# Mutating a minibinder against an unannotated bacterial protein

The binder covered a largely hydrophobic surface of strands, helices and loops on its target, an unannotated bacterial protein or one domain of it. All structures and binding outcomes described here were computed, not measured.

Target sequence: MTATYNDRERDGLTPTYGGYSNNIVVDENYVVSIPANLALSGVAPLLCAGITLYSPMKFWKVRPGMKVAIMGLGGLGHMGLKIAKAMGAHVTVLSHSENKKDDAYQMGADDFYATISPEVFKGLKGKFDLILNTVSAEHDINLYLNTLSLNGTLVILGLPGKPFSVNAGVLLGARRSMAGSTIGGMRDLQEMINFCGENNILSEVEIIDPEYINQAFTRTVASDVRYRFVIDASKF

Starting binder sequence: GSSYSLRIIFAIPLSPGSIALDFALELEDGSRYLIFVRDGDDWGEPRVPESKALDEDIREDIKKTFKKVEKKVKKIIEENS

Predicted complex (target, then binder):
């Protein structure tokens, strides 16, 4: 039961979805009120990714000491890591390769595993209370479900191109759940903004010129961004 | 109508056929809002969110401004491809 990630095919043959790793976030349009004491330019980069991760962590009641895994370290994943850590969770990053290990630890990860070596899953059986899955590439969900503790939940936040195949025995073995996350309401967005302000949580961005946009698309498809591209509006 | 200040903070490249914009809105009473607007895939119509803060004039200004930036982005993509 080896994971069949196509990371090399993504790099050369099969493009991934969209500019960000989660189409659910990019399908929503919203308005949020900003308190007078917060700088608008500092808050704006948080909006897309922050709410997608904050809402499910509130719903599944992330708390100090809870063992949380973040699948994927991209635009969504890096916000999930920062927010979960600020909520006091023990946070493990599960990423395809070793490339982002140092970044994960710098942003506060307690553990990191590269899943290209499927043997890592043997040591992770029953380890996590909550898994936030931001991966849009094809992957064997059963390897991750088996890392859930008793009554643990895996939340789908990334949308792969093909349906998941789920082994019933893996769910039965520890009363595990697989769930989708609803986009939280504007109250959750406001709470997320206040939480990030109080905890000095910022989104990591690469600010680019408009003329770089085609290269930015190529790099985004290849997951070669730390961790979102934005264009300064003064350039238009 | 009331006066207001609307400006763009960031443009966000979503895909080769789609962008989003972060708008900053300040109303006459000093209240401030961030507004996230994306277009549809393949340069589809931008969808401006509904809110008590966004009267018809503000919503139209957002849509018009979005379309102007979208047109510039499309031109840049074509010229640099």

The 81-residue binder paired its first and third strands with target strands and laid its helix against the surface. All mutations were in the binder, and each variant was built on the running best, initially the starting design.

## Pro16→Tyr/Arg32→Tyr/Pro49→Ala

Pro16 touched target Phe217, Arg32 hydrogen-bonded to the target backbone at Ile34, Pro35 and Leu38, and Pro49 rested on target Tyr30 and Val31. When these mutations were tried, predicted binding dropped. The binder shifted, Tyr16 and Ala49 made no lasting contact, and Tyr32 lost the hydrogen bonds. Any of these losses could have contributed.

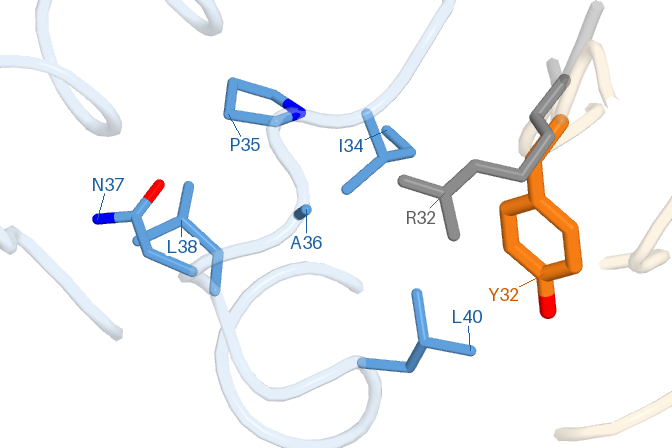
Arg32→Tyr near target Ile34, Pro35 and Leu38, with the old side chain gray, the new one orange and target residues blue. Only one of the repeated predictions is pictured each time, with dashes for its possible hydrogen bonds; the discussion ignores those that don't recur across predictions.

## Phe10→Tyr/Ile12→Trp/Pro13→Trp

Phe10 contacted target Ala44, Pro45 and Val230, Ile12 grazed target Phe229, and Pro13 met target Ile213, Phe217 and Phe229. Modelled binding with these aromatics worsened. Tyr10 still packed, but both tryptophans made only glancing contact, and backbone bonds to target Ile231 and Ala233 disappeared. The added bulk probably disrupted strand pairing.

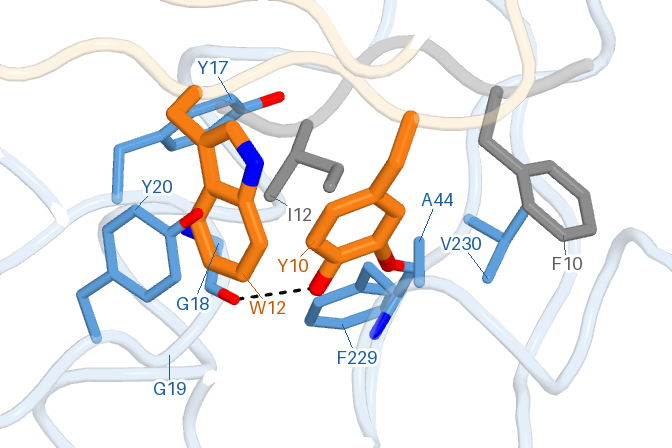
Phe10→Tyr/Ile12→Trp near target Tyr17, Ala44, Phe229 and Val230.

## Ala11→Glu/Phe36→Leu/Leu54→Met

Ala11 paired with target Ile231, Phe36 contacted target Tyr30 and Cys48, and Leu54 touched target Val31. Compared with the running best, this variant gave equivalent predicted binding and was not kept. Glu11 formed a salt bridge with target Arg228, while binder Phe10 took over the Ile231 pairing. Reduced packing by Leu36 and Met54 may have offset the new charge pair.

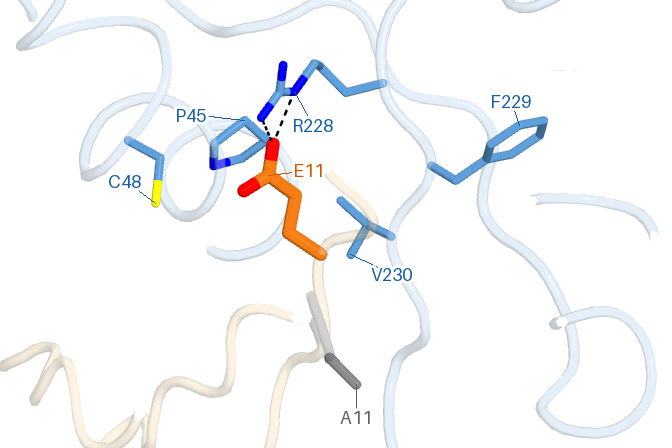
Ala11→Glu near target Pro45 and Arg228, with the old binder overlaid on the new pose.

## Ala24→Ser/Arg32→Ile/Leu34→Met

Ala24 grazed target Leu40, Arg32 bonded to the target backbone, and Leu34 sat among target Ile34, Leu40, Val43 and Ala44. The mutations left the binder no more or less sticky in the model and were set aside. Ser24 lost contact and Ile32 lost its hydrogen bonds, but Met34 stayed paired with target Val32 and reached Leu47. New packing elsewhere may have compensated.

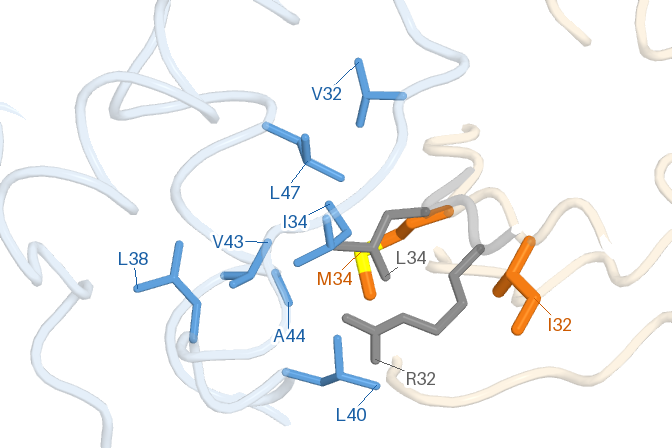
Leu34→Met/Arg32→Ile near target Val32, Ile34, Leu40 and Leu47.

## Ile12→Val/Arg38→Ile/Arg47→Lys

Ile12 brushed target Phe229 and Val230, and neither arginine had a stable partner. With these substitutions, computed binding fell. Val12 met target Tyr17, Ile38 met Asn22 and Val26, and Lys47 bonded to the Asn22 backbone. These peripheral gains apparently did not repay the first strand's lost packing on target Ser41, Pro45 and Phe229.

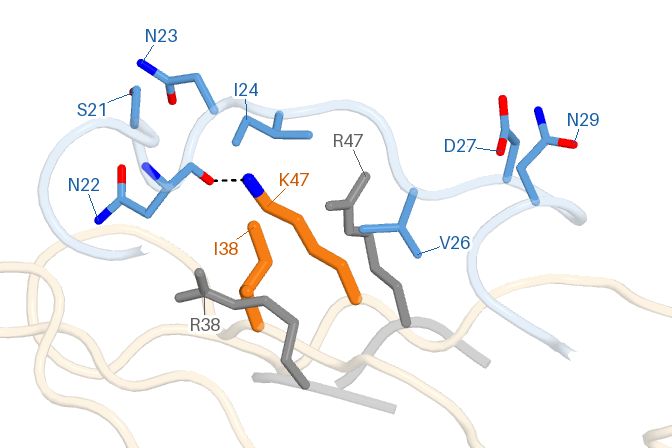
Arg38→Ile/Arg47→Lys near target Asn22 and Val26.

## Ile9→Phe/Ala11→Asp/Pro13→His

Ile9 touched target Leu40 and Ser41 and paired with Ala233, Ala11 paired with target Ile231, and Pro13 lay against target Phe217 and its neighbours. Predicted binding with this set improved, making it the running best.

Phe9 spread across target Leu40, Ser41, Ala44, Val230 and Asp232. Asp11 formed a salt bridge with target Arg228, and His13 hydrogen-bonded to that arginine and touched Cys48. The strand appeared to have changed register, with binder Phe10 now facing target Ile231. An acid at position 11 had earlier accompanied a neutral result, so the aromatic packing or the histidine may also have mattered.

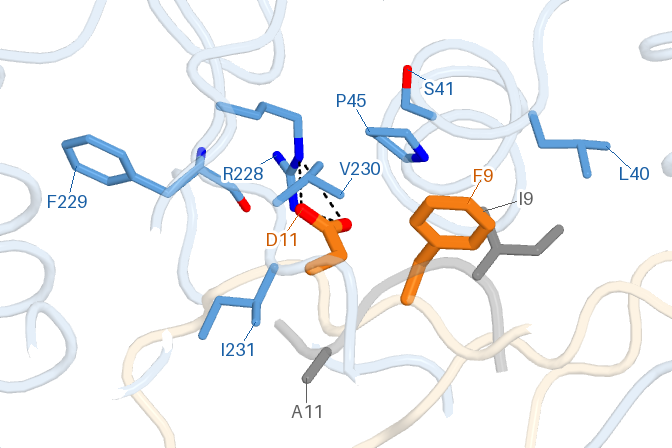
Ile9→Phe/Ala11→Asp near target Leu40, Ser41, Arg228 and Val230.

## Phe10→Ala/Ile76→Ala

Phe10 paired with and packed against target Ile231, while Ile76 on the helix only skimmed target Asn214. Relative to the running best, the two alanines produced much tighter predicted binding and were carried forward.

Ala10 kept the backbone bond, and Ala76 settled on target Asn214 and Phe217. Binder Lys72 gained packing on target Pro210 and Ile213, and binder Ile8 gained a hydrogen bond to Ser234. Removing bulk probably let the strand and helix seat closer, although neither mutation was tested alone.

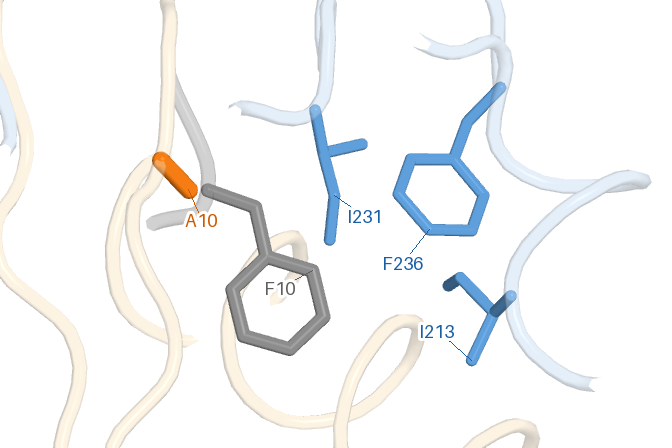
Phe10→Ala near target Ile213, Ile231 and Phe236.

## Ile8→Ala/Phe36→Pro

Ile8 bonded to target Ala233 and Ser234, and Phe36 contacted target Tyr20, Leu47 and Cys48. The pair left modelled stickiness about the same and was not adopted. Ala8 kept only the Ala233 pairing, Pro36 touched target Tyr30 and Leu47, and binder Asp22 lost target Cys48. These contacts seemed replaceable.

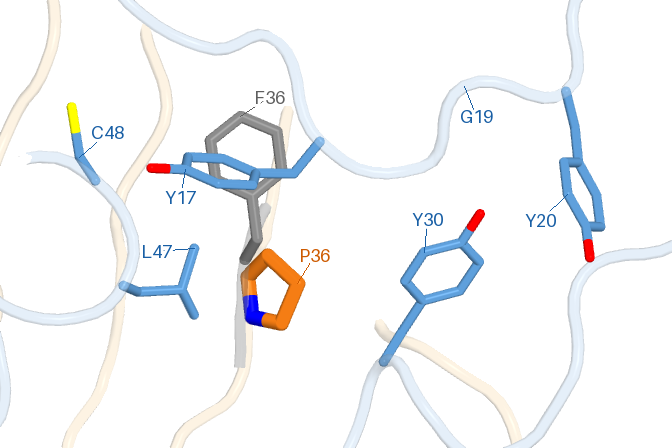
Phe36→Pro near target Tyr20, Tyr30, Leu47 and Cys48.

## Phe9→Ile/Asp11→Ala/Ala76→Ile

Phe9 covered target Leu40 and Val230, Asp11 engaged target Arg228, and Ala76 touched target Asn214 and Phe217. On restoring the starting residues, binding dropped in the model. Ile9 moved to target Ile231 and Ala233, and Ala11 could not form the salt bridge. Ile76 added target Ile213, but binder Glu79 lost its bond to Asn214. Losing both the aromatic packing and the charge pair was a plausible cause.

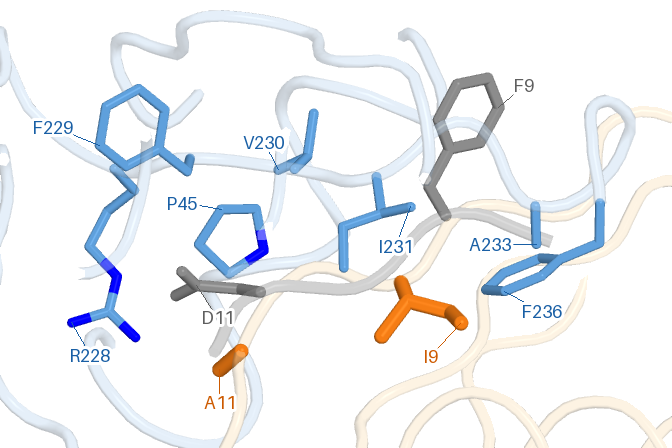
Phe9→Ile/Asp11→Ala near target Arg228, Val230 and Ile231.

## Ala10→Val/Val69→Ala

Ala10 paired with target Ile231, and Val69 packed on target Ile231 and Phe236. Computed binding with this exchange worsened. Val10 kept the pairing but added no packing, Ala69 lost Ile231, and binder Ile8 lost a bond to target Ser234. The branched valine may have crowded the strand while the helix gave up a useful hydrophobic contact.

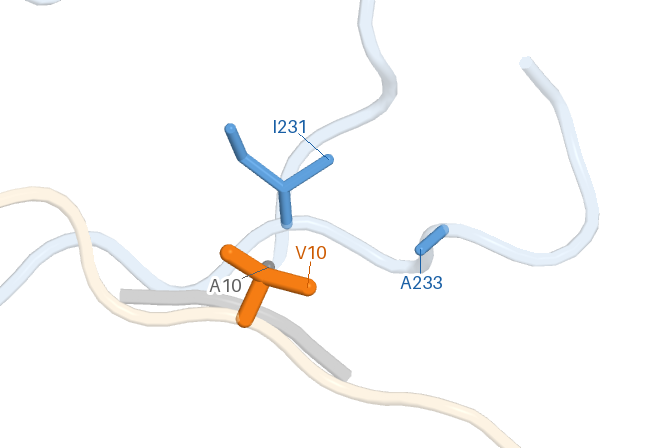
Ala10→Val near target Ile231 and Ala233.

## Ser15→Thr/Arg47→Glu

Neither Ser15 nor Arg47 contacted the target consistently. Against the running best, the variant gave looser predicted binding. Thr15 merely brushed target Thr16, Gly18 and Ser21, and Glu47 found no partner. The contacts did not explain the decline.

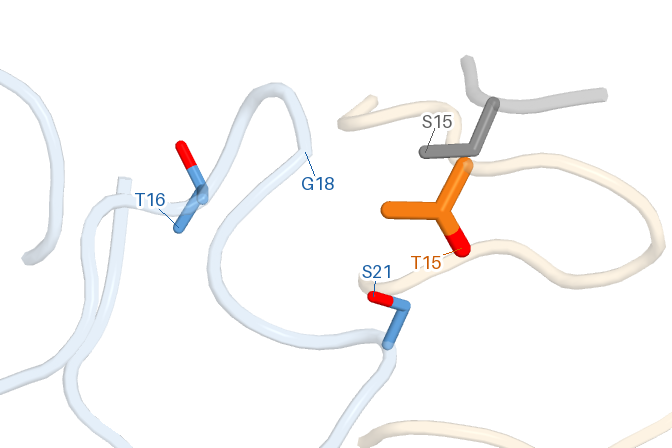
Ser15→Thr near target Thr16, Gly18 and Ser21.

## Asp22→Glu/Glu50→Gly/Lys72→Ala

Asp22 touched target Leu47 and bonded to the Cys48 backbone, and Glu50 grazed target Glu28. Lys72 lay along target Pro210, Ile213 and Phe236 and formed a salt bridge with Glu211. These mutations rendered the binder far less sticky in the model.

Glu22 preserved the aspartate's contacts, Gly50 made none, and Ala72 retained only Phe236. The lysine was the likeliest loss, since it had supplied both a hydrophobic stem and a complementary charge. Glycine may also have loosened its loop, as binder Pro49 left target Val31.

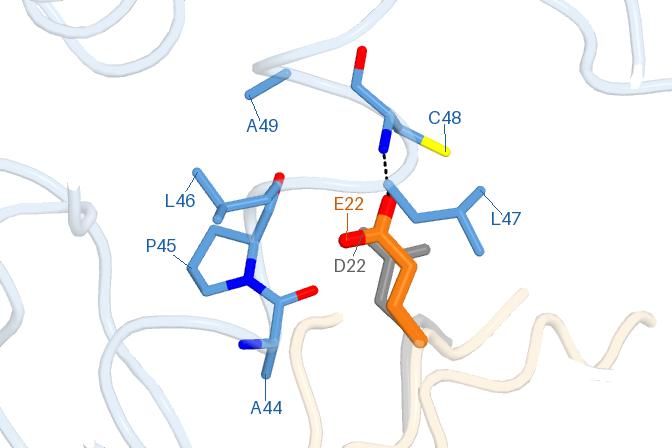
Asp22→Glu near target Pro45, Leu47 and Cys48.

## Ile8→Ala/Phe36→Pro/Arg47→Glu

Ile8 bonded to target Ala233 and Ser234, Phe36 touched target Tyr20, Leu47 and Cys48, and Arg47 was unengaged. When this combination was tried, predicted binding held steady and the running best stood. Ala8 again lost Ser234, Pro36 met target Tyr20, Tyr30 and Leu47, and Glu47 touched target Val26. The outcome matched Ile8→Ala/Phe36→Pro, so Arg47→Glu appeared neutral here, which tentatively implicated Thr15 in the earlier decline.

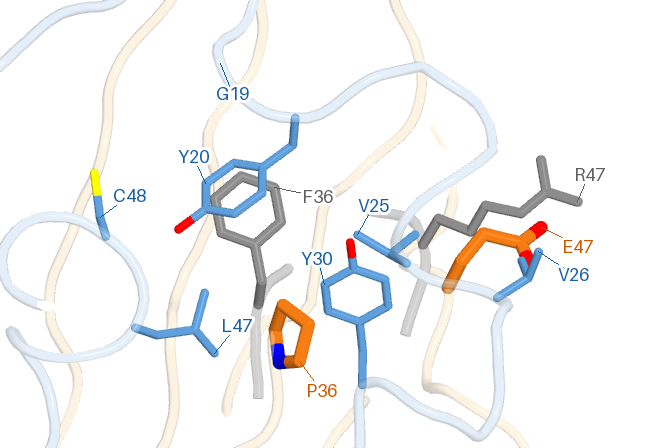
Phe36→Pro/Arg47→Glu near target Tyr20, Val26, Tyr30 and Leu47.

## Leu25→Met/Leu34→Ile

Leu25 skimmed target Ile34 and Leu40, while Leu34 filled a pocket of target Val32, Ile34, Val43, Ala44, Leu47 and Ile193. Modelled binding with these conservative changes worsened. Met25 remained marginal, and Ile34 kept its backbone pairing but lost packing on Val32 and Ala44. Branching next to the backbone probably suited this pocket poorly.

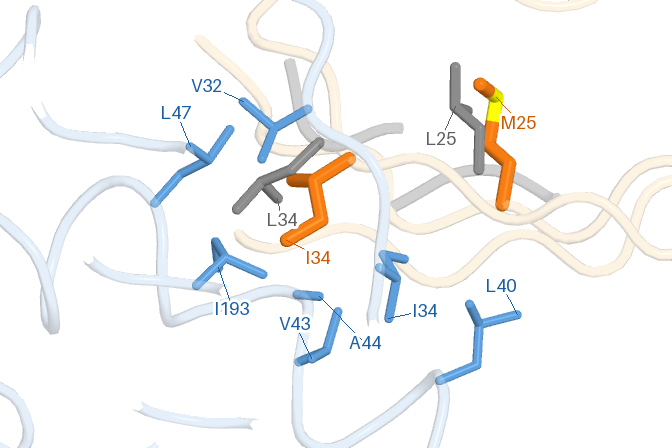
Leu34→Ile/Leu25→Met near target Val32, Val43, Ala44 and Leu47.

## Ala10→Leu/Ile35→Glu/Lys52→Leu

Ala10 paired with target Ile231, Ile35 packed on target Val31, and Lys52 had no regular contact. Compared with the running best, the variant produced far looser predicted binding. Leu10 reached target Ala233 and Phe236, and Leu52 replaced Glu35 on Val31, but the binder shifted and lost hydrogen bonds to target Ser234 and Cys48. Bulk at position 10 and a charge beside a hydrophobic surface were both plausible causes.

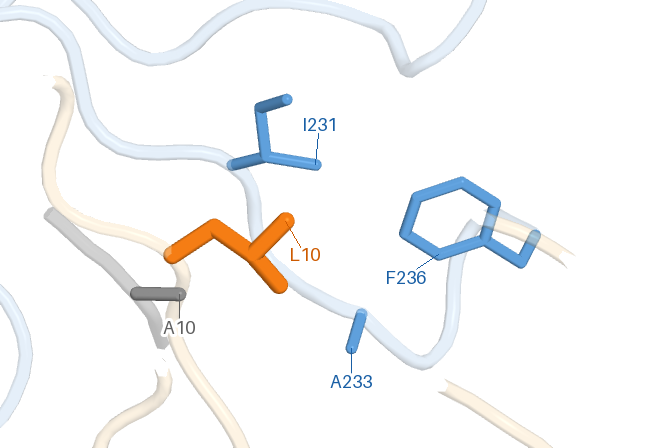
Ala10→Leu near target Ile231, Ala233 and Phe236.

## Ala10→Glu/Asp22→Thr

Ala10 was bonded to the backbone of target Ile231, and Asp22 to that of target Cys48. The mutations made the binder less sticky in the model. Glu10 lost the strand pairing, Thr22 touched target Ala44 and Leu47 without a hydrogen bond, and binder Asp11 left target Ala44 and Pro45. The Cys48 bond had been lost before without penalty, so Glu10 was the likelier cause.

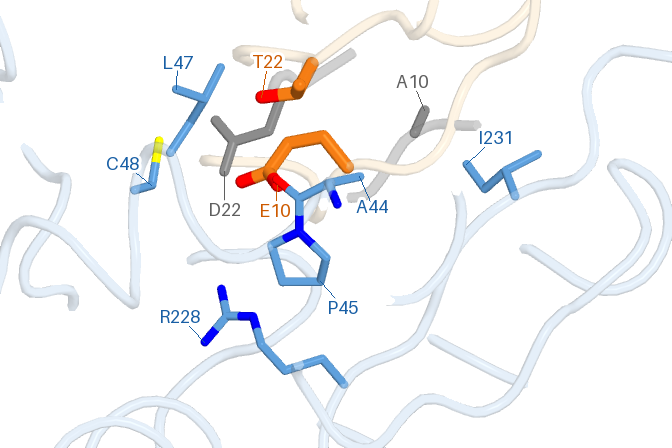
Asp22→Thr/Ala10→Glu near target Ala44, Leu47, Cys48 and Ile231.

## The overall best design

The best design carried Ile9→Phe/Phe10→Ala/Ala11→Asp/Pro13→His/Ile76→Ala. Its predicted binding was far better than that of the starting design, and its interface was modelled with confidence.

Final binder sequence: GSSYSLRIFADIHLSPGSIALDFALELEDGSRYLIFVRDGDDWGEPRVPESKALDEDIREDIKKTFKKVEKKVKKAIEENS

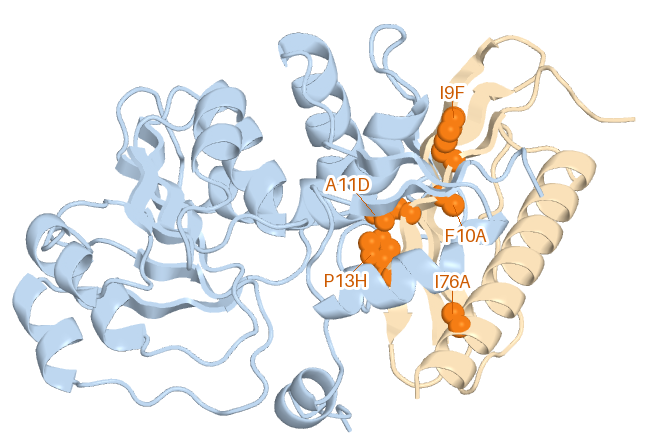
The final complex, with the target pale blue, the binder pale orange and side chains differing from the start as orange spheres.

## What the predictions favored for this target

The predictions favored backbone pairing with target Val32, Ile34, Ile231 and Ala233, supported by well-fitted side chains, although mutations came in groups and individual roles remained inferences. On the binder's first strand, they favored an aromatic at position 9 over target Leu40 and Val230, alanine at 10, and an acid at 11 facing target Arg228. On the third strand, they favored leucine at 34 in the hydrophobic pocket and a nonpolar residue at 35 against target Val31. On the helix, they favored valine at 69 against target Ile231 and Phe236, lysine at 72 reaching target Glu211, and a small residue at 76.

Positions 8 and 36 tolerated smaller residues. The changes to avoid, on the same computed evidence, were bulk or charge at 10, tryptophans at 12 and 13, isoleucine at 34 and shortening of Lys72.